The surface that the nanobody covered on the nicotinamide-nucleotide amidohydrolase PncC was largely helical, with an exposed phenylalanine lying close to a pair of glutamates. From there it extended across a neighbouring strand to the helix near the C-terminus.

The target sequence was: MKKVSDILAFLKAQELILTTAESCTAGRIIHLLAKISGSGECLDAGYVVYSVEAKKRLLGVKQQTIDCFTLTSEEVAREMVEGALKDSTANVVVATTGVAGPESIDGIPKGTVCFGWGFKQSKKLIVYTETKHFNGTRTQVLTKAARYALSRIPVLHKKLSSKKKDS

The starting nanobody sequence was: EVQLVESGGGLVQAGGSLRLSCAASGFTFSNANMYWYRQAPGKEREWVAAINPKGMSIYADSVKGRFTISRDNSKNTVYLQMNSLKPEDTAVYYCNVKVYYGGILTNEYWGQGTQVTVSS

Structure prediction before any mutation:
Amino acid sequence: MKKVSDILAFLKAQELILTTAESCTAGRIIHLLAKISGSGECLDAGYVVYSVEAKKRLLGVKQQTIDCFTLTSEEVAREMVEGALKDSTANVVVATTGVAGPESIDGIPKGTVCFGWGFKQSKKLIVYTETKHFNGTRTQVLTKAARYALSRIPVLHKKLSSKKKDS
Amino acid sequence: EVQLVESGGGLVQAGGSLRLSCAASGFTFSNANMYWYRQAPGKEREWVAAINPKGMSIYADSVKGRFTISRDNSKNTVYLQMNSLKPEDTAVYYCNVKVYYGGILTNEYWGQGTQVTVSS
């Protein structure tokens, strides 16, 4: 996994401004960046939306999506991304929702985290989602998830850039 | 081996209707969430609709009220009824499934797609 300082350097080089939309990671993602000097240039907002009502009220997550797919789903993560991009001035958003432990919830094993990444490009929103399972204690799961969330930003951004053909 | 085979695409005039089908095999269809995506030329693939095993569905805002996703577990088939079609609905439509083992995503599968062209 890339060092967090490398991710920050990537954000600066690509003129990316990040907002986070965090449930289970509870601010860990933005904290990893914010503890590095100079990170404020790349950060817009950090949403911590722990309750269902906060997800709905602050980020516009739909009750029907929760009913259909549960809180730990890529579908909820997608809506968290969409809400945070709409409400902030960022051009990249990362979202997390998951089951850190010690117990499984709604048949979803502990250590399961669903991610969303959103990129605003030429007024178009492009969203990626992924589900990952992490082994370990609650703290280890949340730490691994936060680092993974950041590490994917350069990979997904380069994937977008490679689809831009020669001008 | 998981297979998804889309059909039912074609050329239709604006305001018209089409019904897409996706025949599925190689997994326990009745336990799976099923998805429709689409991709217009030169654009990223975008999500259109999703349906859970109980038949509950959600839609992208751009198609809500016009498209209906449904499933027939006896035929291992998911459908997309597309009404009031617009030229901007022109795309290749893909069926998608995410397969879980023990609650952990193990694989994601795509069909080859079916072309929908809406003329004005």

Residues were numbered sequentially along each chain, not by an antibody scheme. Every structure and outcome described here came from computation rather than from an assay.

In the starting model, binder residues Asn33, Ala50 and Ile58 surrounded the target's Phe69. The binder's Tyr35 hydrogen-bonded to target Glu75, and its Lys98 formed a salt bridge with target Glu74. In CDR3, Ile104 and Leu105 rested on the target's His133 and Thr131, while framework residues Glu44 and Trp47 extended the footprint. Each step introduced binder mutations into the best design so far, termed the template.

In silico, the first step, Ala50 to Val, Met56 to Gly and Tyr101 to Lys, raised affinity for the target. In CDR2, Val50 kept alanine's contact with target Phe69 and also reached Glu75, suggesting that its branched side chain filled spare room. Met56 had lain against the target's Asp67 and Cys68, whereas glycine only grazed Cys68 and Phe69. Position 101 had no stable partner in either form. The gain could not be assigned to one mutation, and all three entered the template.

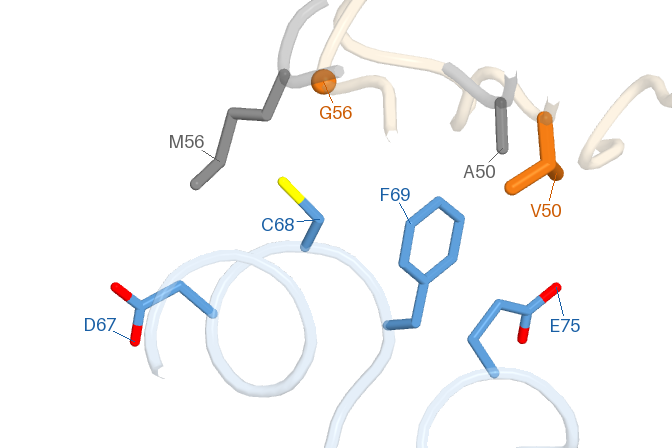
Ala50 to Val and Met56 to Gly near target Asp67, Cys68, Phe69 and Glu75, with old side chains in gray, new ones in orange and target residues in blue. These views use one predicted model apiece and draw its polar contacts as dashes; only those that persist from model to model count as bonds in the text.

The pairing of Leu105 to Val with Asn107 to Gly was predicted to enhance affinity. In the template, Leu105 had only brushed target Thr131, but the shorter valine settled against it, perhaps because a compact side chain fitted the strand more closely. Position 107 made no lasting contact before or after, although glycine may have altered the loop's flexibility. Both mutations were carried forward.

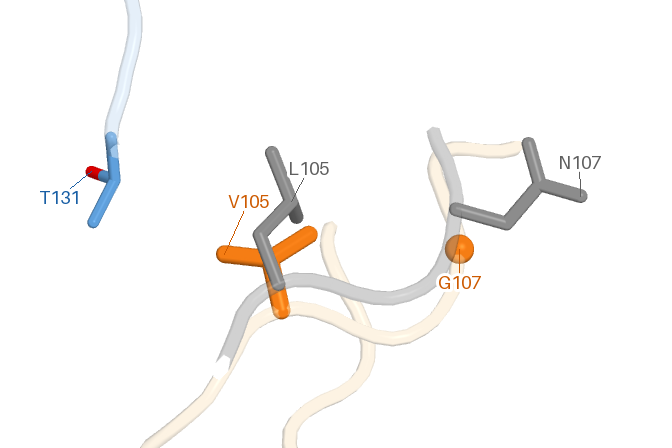
Leu105 to Val and Asn107 to Gly, shown with target Thr131.

Next to the template, the variant with Ile58 to Leu and Ile104 to Phe was predicted to bind worse. Leu58 retained isoleucine's target partners, Gln64, Thr65, Phe69 and Glu75, and Phe104 added target Pro109 to the existing contact with His133. However, the binder's Val50 lost touch with Glu75, hinting that the new shapes had disturbed the central fit. The template was kept.

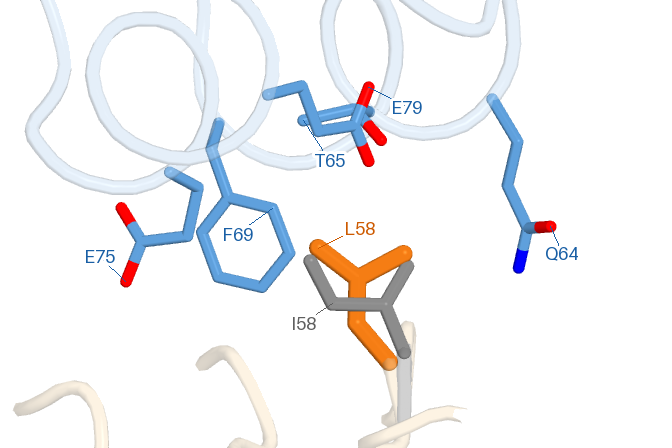
Ile58 to Leu among target Gln64, Thr65, Phe69, Glu75 and Glu79.

When Ile58 to Asn, Gly102 to Trp and Gly103 to Met were introduced, predicted binding weakened sharply. No reliable complex emerged, so explanations could only draw on the template. Asparagine put a polar amide where isoleucine had covered the ring of target Phe69, and bulky side chains replaced two glycines that skirted target Pro109. Either lost hydrophobic contact or crowding could have been responsible.

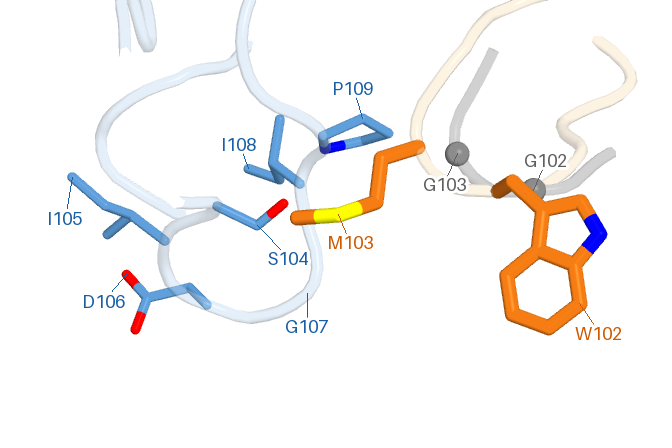
Gly102 to Trp and Gly103 to Met, overlaid on the template's pose beside target residues Ser104 to Pro109.

In silico, Gly56 to Leu, Ser57 to Asn and Ile104 to Asn together lowered affinity greatly. The binder could not be placed with confidence. Ile104 had offered a nonpolar surface to target His133, which asparagine would supply poorly. The other mutations enlarged CDR2 residues where the backbone of Ser57 hydrogen-bonded to target Gln64, and may have strained that segment.

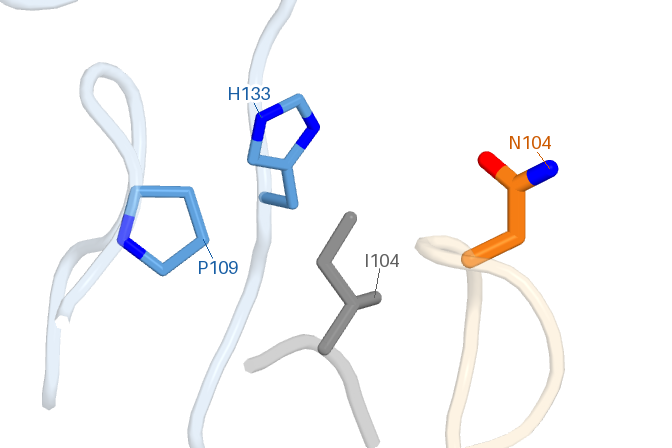
Ile104 to Asn, superposed on the template's pose with target Pro109 and His133.

The combination of Tyr35 to Asn, Ile58 to Phe and Lys98 to Leu was modelled as strongly affinity-reducing, and left the binder's position uncertain. Asparagine was probably too short to reproduce tyrosine's hydrogen bond to target Glu75, and leucine could not form a salt bridge with Glu74. Phenylalanine also brought a large ring into the space isoleucine had filled beside target Phe69.

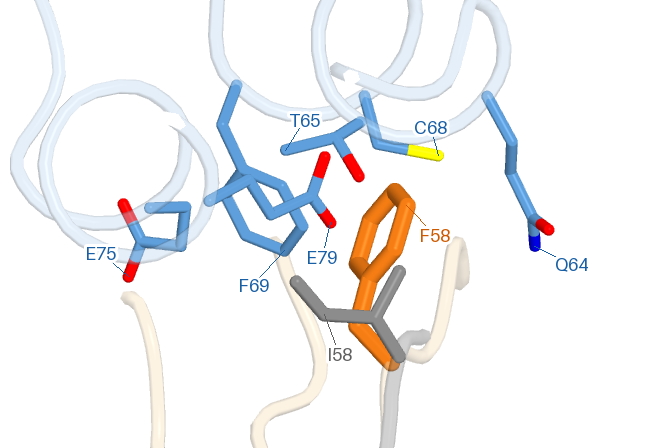
Ile58 to Phe, laid onto the template's pose among target Gln64, Thr65, Cys68, Phe69, Glu75 and Glu79.

Compared with the template, the variant carrying Val50 to Trp and Asn52 to Tyr was expected to bind far worse. It yielded no dependable arrangement of the two chains. Both original residues had touched target Phe69, and Asn52 had also hydrogen-bonded to the backbone of target Cys68. Two aromatic rings plausibly overfilled this region while removing the amide that made that bond.

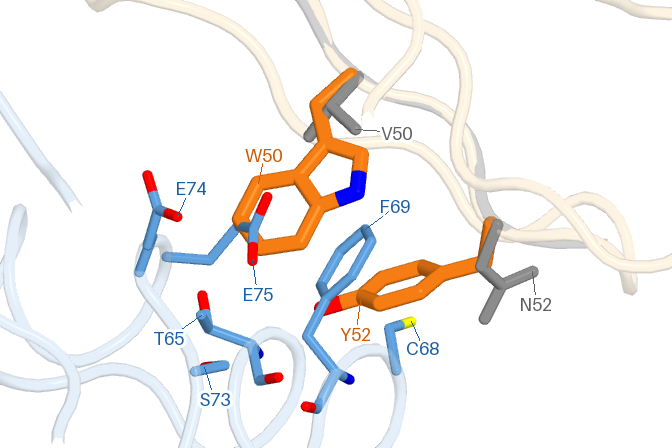
Val50 to Trp and Asn52 to Tyr, overlaid on the template's pose near target Cys68, Phe69, Glu74 and Glu75.

With Tyr35 to Phe, Val50 to Leu and Ser57 to Gly in the binder, predicted binding fell steeply, and the docking was again unresolved. Phenylalanine lacked the hydroxyl that had bonded to target Glu75, leucine needed more room than valine between target Phe69 and Glu75, and glycine may have loosened CDR2. Their contributions could not be separated.

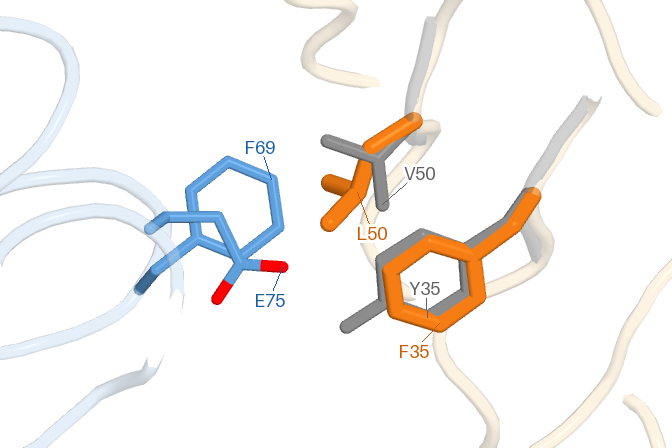
Tyr35 to Phe and Val50 to Leu, superposed on the template's pose with target Phe69 and Glu75.

In silico, Val50 to Ala, Ser57 to Asp and Ile58 to Leu lowered affinity substantially. Alanine still met target Phe69 but no longer reached Glu75, and Leu58 lost target Gln64 while keeping Thr65, Phe69 and Glu75. Asp57 preserved the backbone hydrogen bond to Gln64. Thinner packing against the target's helices was a plausible cause, as was extra negative charge near an acidic surface.

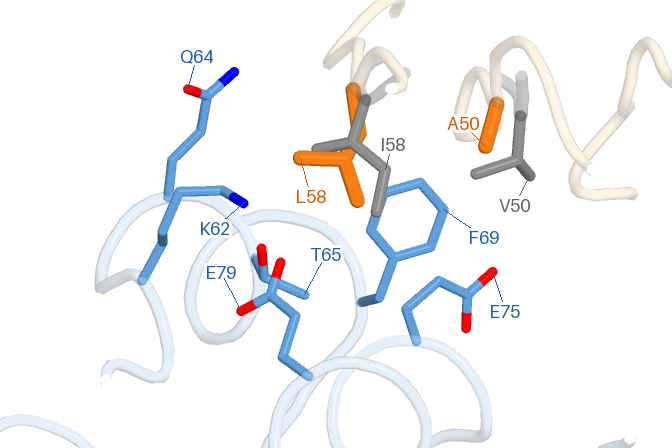
Val50 to Ala and Ile58 to Leu, with target Lys62, Gln64, Thr65, Phe69, Glu75 and Glu79.

Ser57 to Leu with Ile104 to Tyr was computed to be a strongly affinity-reducing change. Locally, little was lost: Leu57 kept the backbone bond to target Gln64, and Tyr104 touched target Pro109 as well as His133. Elsewhere, the binder's Ile58 parted from Gln64 and its Lys98 no longer lay closely against target Glu74, suggesting that the larger residues had shifted the binder.

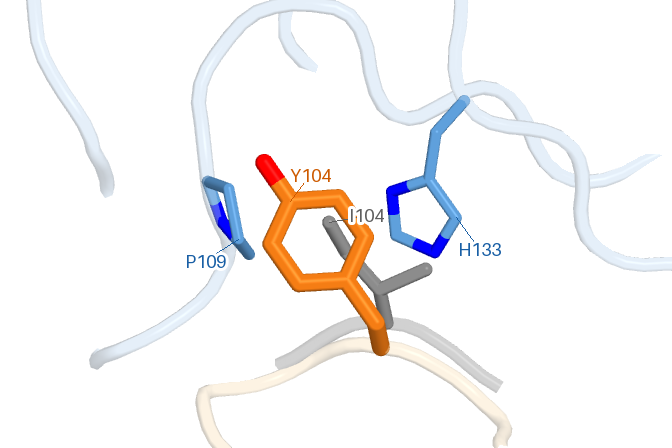
Ile104 to Tyr beside target Pro109 and His133.

Next to the template, the Asn33 to Tyr and Ile58 to Val variant was predicted to bind much worse, and no trustworthy complex was obtained. Both positions had bordered target Phe69. Tyrosine may have crowded that ring, while valine, one carbon smaller than isoleucine, may have left a gap against the target's Gln64, Thr65 and Glu75.

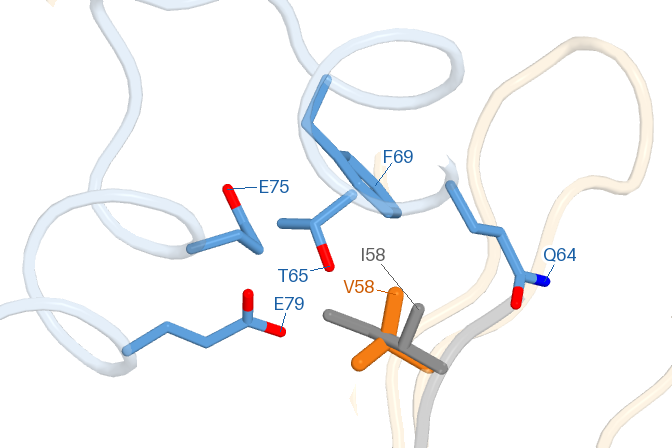
Ile58 to Val, laid onto the template's pose among target Gln64, Thr65, Phe69, Glu75 and Glu79.

When Tyr35 to Phe was introduced alone, predicted binding weakened severely. Tyrosine had both hydrogen-bonded to target Glu75 and lain against it, whereas phenylalanine lost the bond and made only marginal contact. Because the residues differ by just a hydroxyl, this step pointed directly to that group as an anchor for the carboxylate. Its loss might also have sufficed to explain the earlier variants that replaced Tyr35.

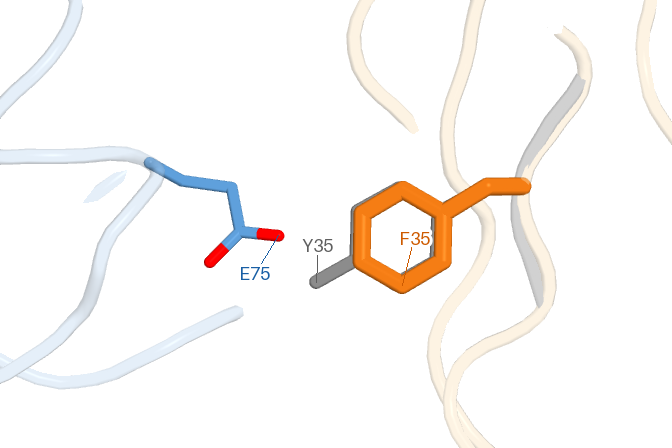
Tyr35 to Phe opposite target Glu75.

In silico, Ile51 to Ser and Ser57 to Gly lowered affinity by a wide margin. Direct contacts explained little, since position 51 grazed target Phe69 in both forms and Gly57 retained the backbone bond to target Gln64. Further away, the binder's Glu44 left target Leu160, and its Lys98 fitted less closely against target Glu74. Ile51 usually points into the nanobody core, so the mutations may have weakened the support for CDR2.

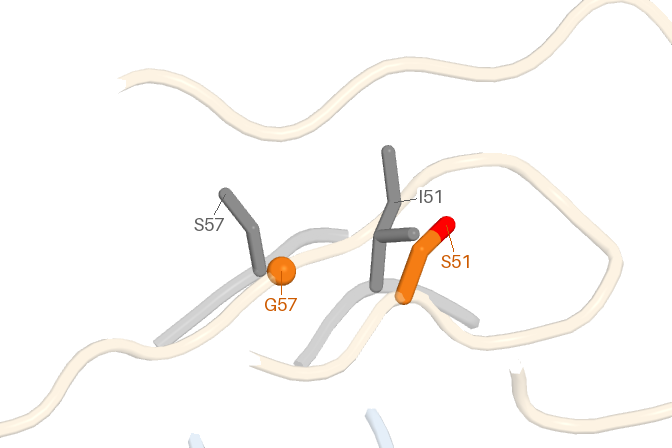
Ile51 to Ser and Ser57 to Gly, with no target residue near enough to be drawn.

The double mutation Tyr35 to Ala and Lys98 to Ala was predicted to reduce affinity drastically, and gave no credible binding mode. It removed both the hydrogen-bond donor for target Glu75 and the counter-charge for Glu74. Given the effect of changing Tyr35 alone, the step could not show how much Lys98 contributed.

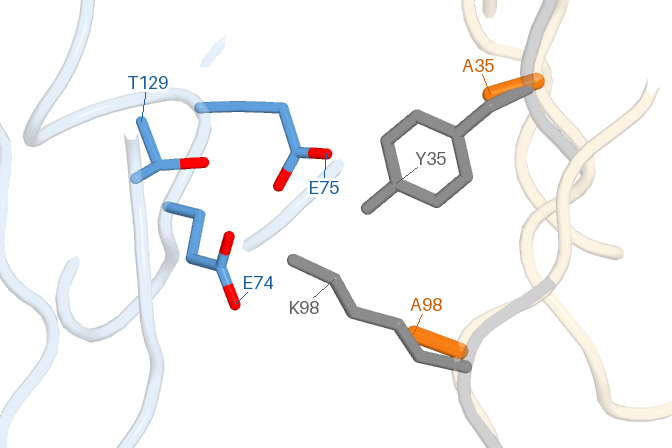
Tyr35 to Ala and Lys98 to Ala, overlaid on the template's pose with target Glu74, Glu75 and Thr129.

Relative to the template, the Tyr100 to Lys variant was predicted to bind better. Tyrosine had only skimmed target Thr131 and lysine found no consistent partner, but the binder's Ile104 gained contact with target Pro109. The benefit therefore seemed indirect, arising perhaps from a resettled CDR3 or from added positive charge near the target's glutamates. This variant became the template.

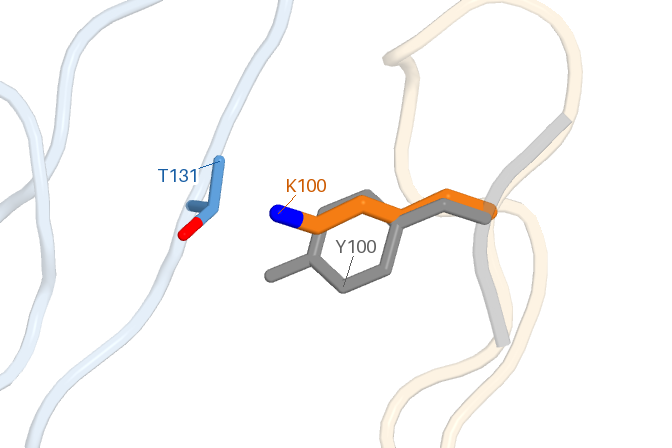
Tyr100 to Lys, shown with target Thr131.

Once Ile58 to Thr, Gly102 to Asp and Ile104 to Leu were introduced, predicted binding weakened greatly. The smaller, more polar Thr58 lost target Gln64 and Glu75 and only brushed Thr65 and Phe69. Asp102 still skirted target Pro109, and Leu104 kept Pro109 and His133. The binder also lost a hydrogen bond from Glu44 to target Tyr128 and the contact of Val105 with Thr131. Position 58 showed the clearest local damage, although it was not isolated.

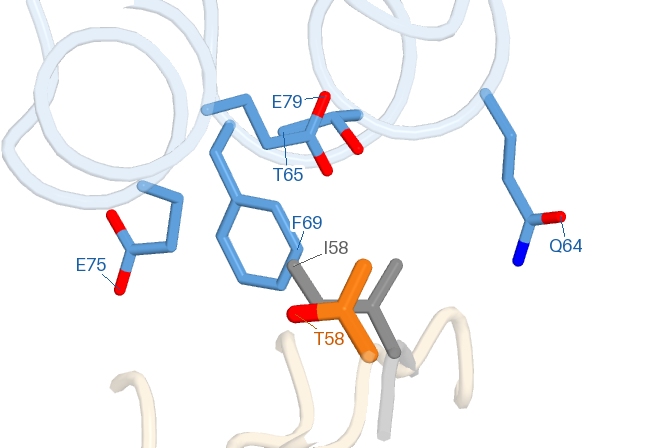
Ile58 to Thr among target Gln64, Thr65, Phe69, Glu75 and Glu79.

In silico, Tyr35 to Phe, Asn52 to Asp and Gly103 to Pro lowered affinity heavily, leaving the complex undefined. The missing hydroxyl opposite target Glu75 may have been enough. In addition, aspartate could not donate a hydrogen bond to the backbone of target Cys68 as asparagine could, and proline would have constrained CDR3 near target Pro109.

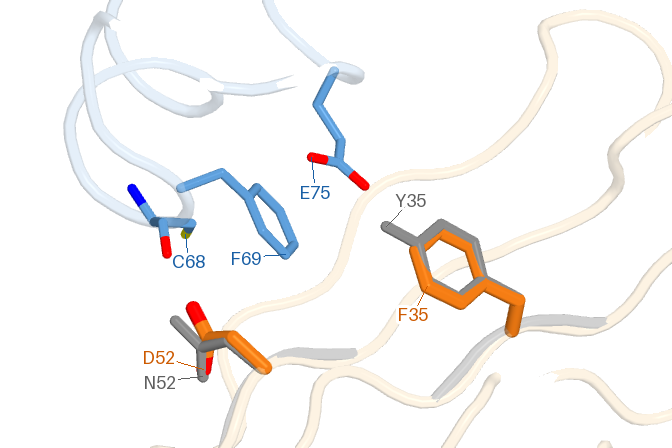
Tyr35 to Phe and Asn52 to Asp, superposed on the template's pose with target Cys68, Phe69 and Glu75.

The best design overall was thus the template that gained Lys100, which also carried Val50, Gly56, Lys101, Val105 and Gly107. Its interface was modelled with confidence, and it was predicted to bind far better than the starting nanobody.

Its sequence was: EVQLVESGGGLVQAGGSLRLSCAASGFTFSNANMYWYRQAPGKEREWVAVINPKGGSIYADSVKGRFTISRDNSKNTVYLQMNSLKPEDTAVYYCNVKVKKGGIVTGEYWGQGTQVTVSS

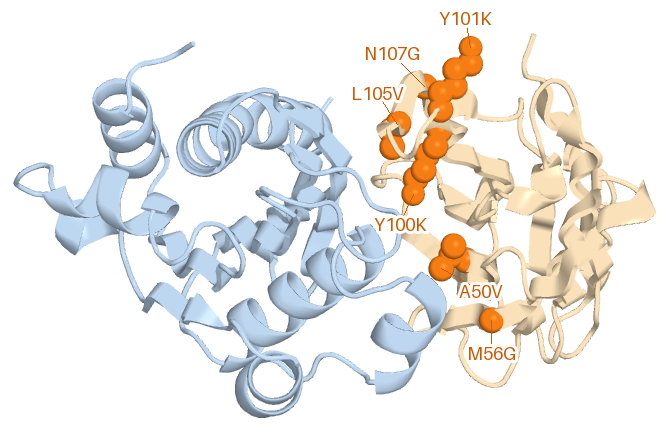
The whole final complex, with the target in pale blue, the binder in pale orange and the side chains that differ from the start as orange spheres.

Taken together, the predictions favoured a binder that paired the target's glutamates with polar partners and enclosed its Phe69 with side chains of moderate size. The firmest preference was for tyrosine at binder position 35, donating a hydrogen bond to target Glu75. Lys98 supplied the charge opposite Glu74, though it was never changed alone. Around Phe69, the preferred binder residues were the branched, nonpolar Val50 and Ile58, together with Asn33 and Asn52, the latter bonding to the target's Cys68 backbone. Every variant that replaced Ile58 or Ser57 fared worse, but each included other mutations.

In CDR3, the predictions favoured Ile104 against target Pro109 and His133, Val105 against Thr131, glycine at 102 and 103, and lysine at 100 and 101, where no direct partner was evident. Framework Glu44 and Trp47, which met the target's Tyr128 and Arg78 among other residues, were never varied. What the predictions disfavoured was losing the Tyr35 hydroxyl and, less certainly, crowding Phe69 with aromatic rings, making position 58 smaller or polar, or enlarging position 104 even when that added a contact.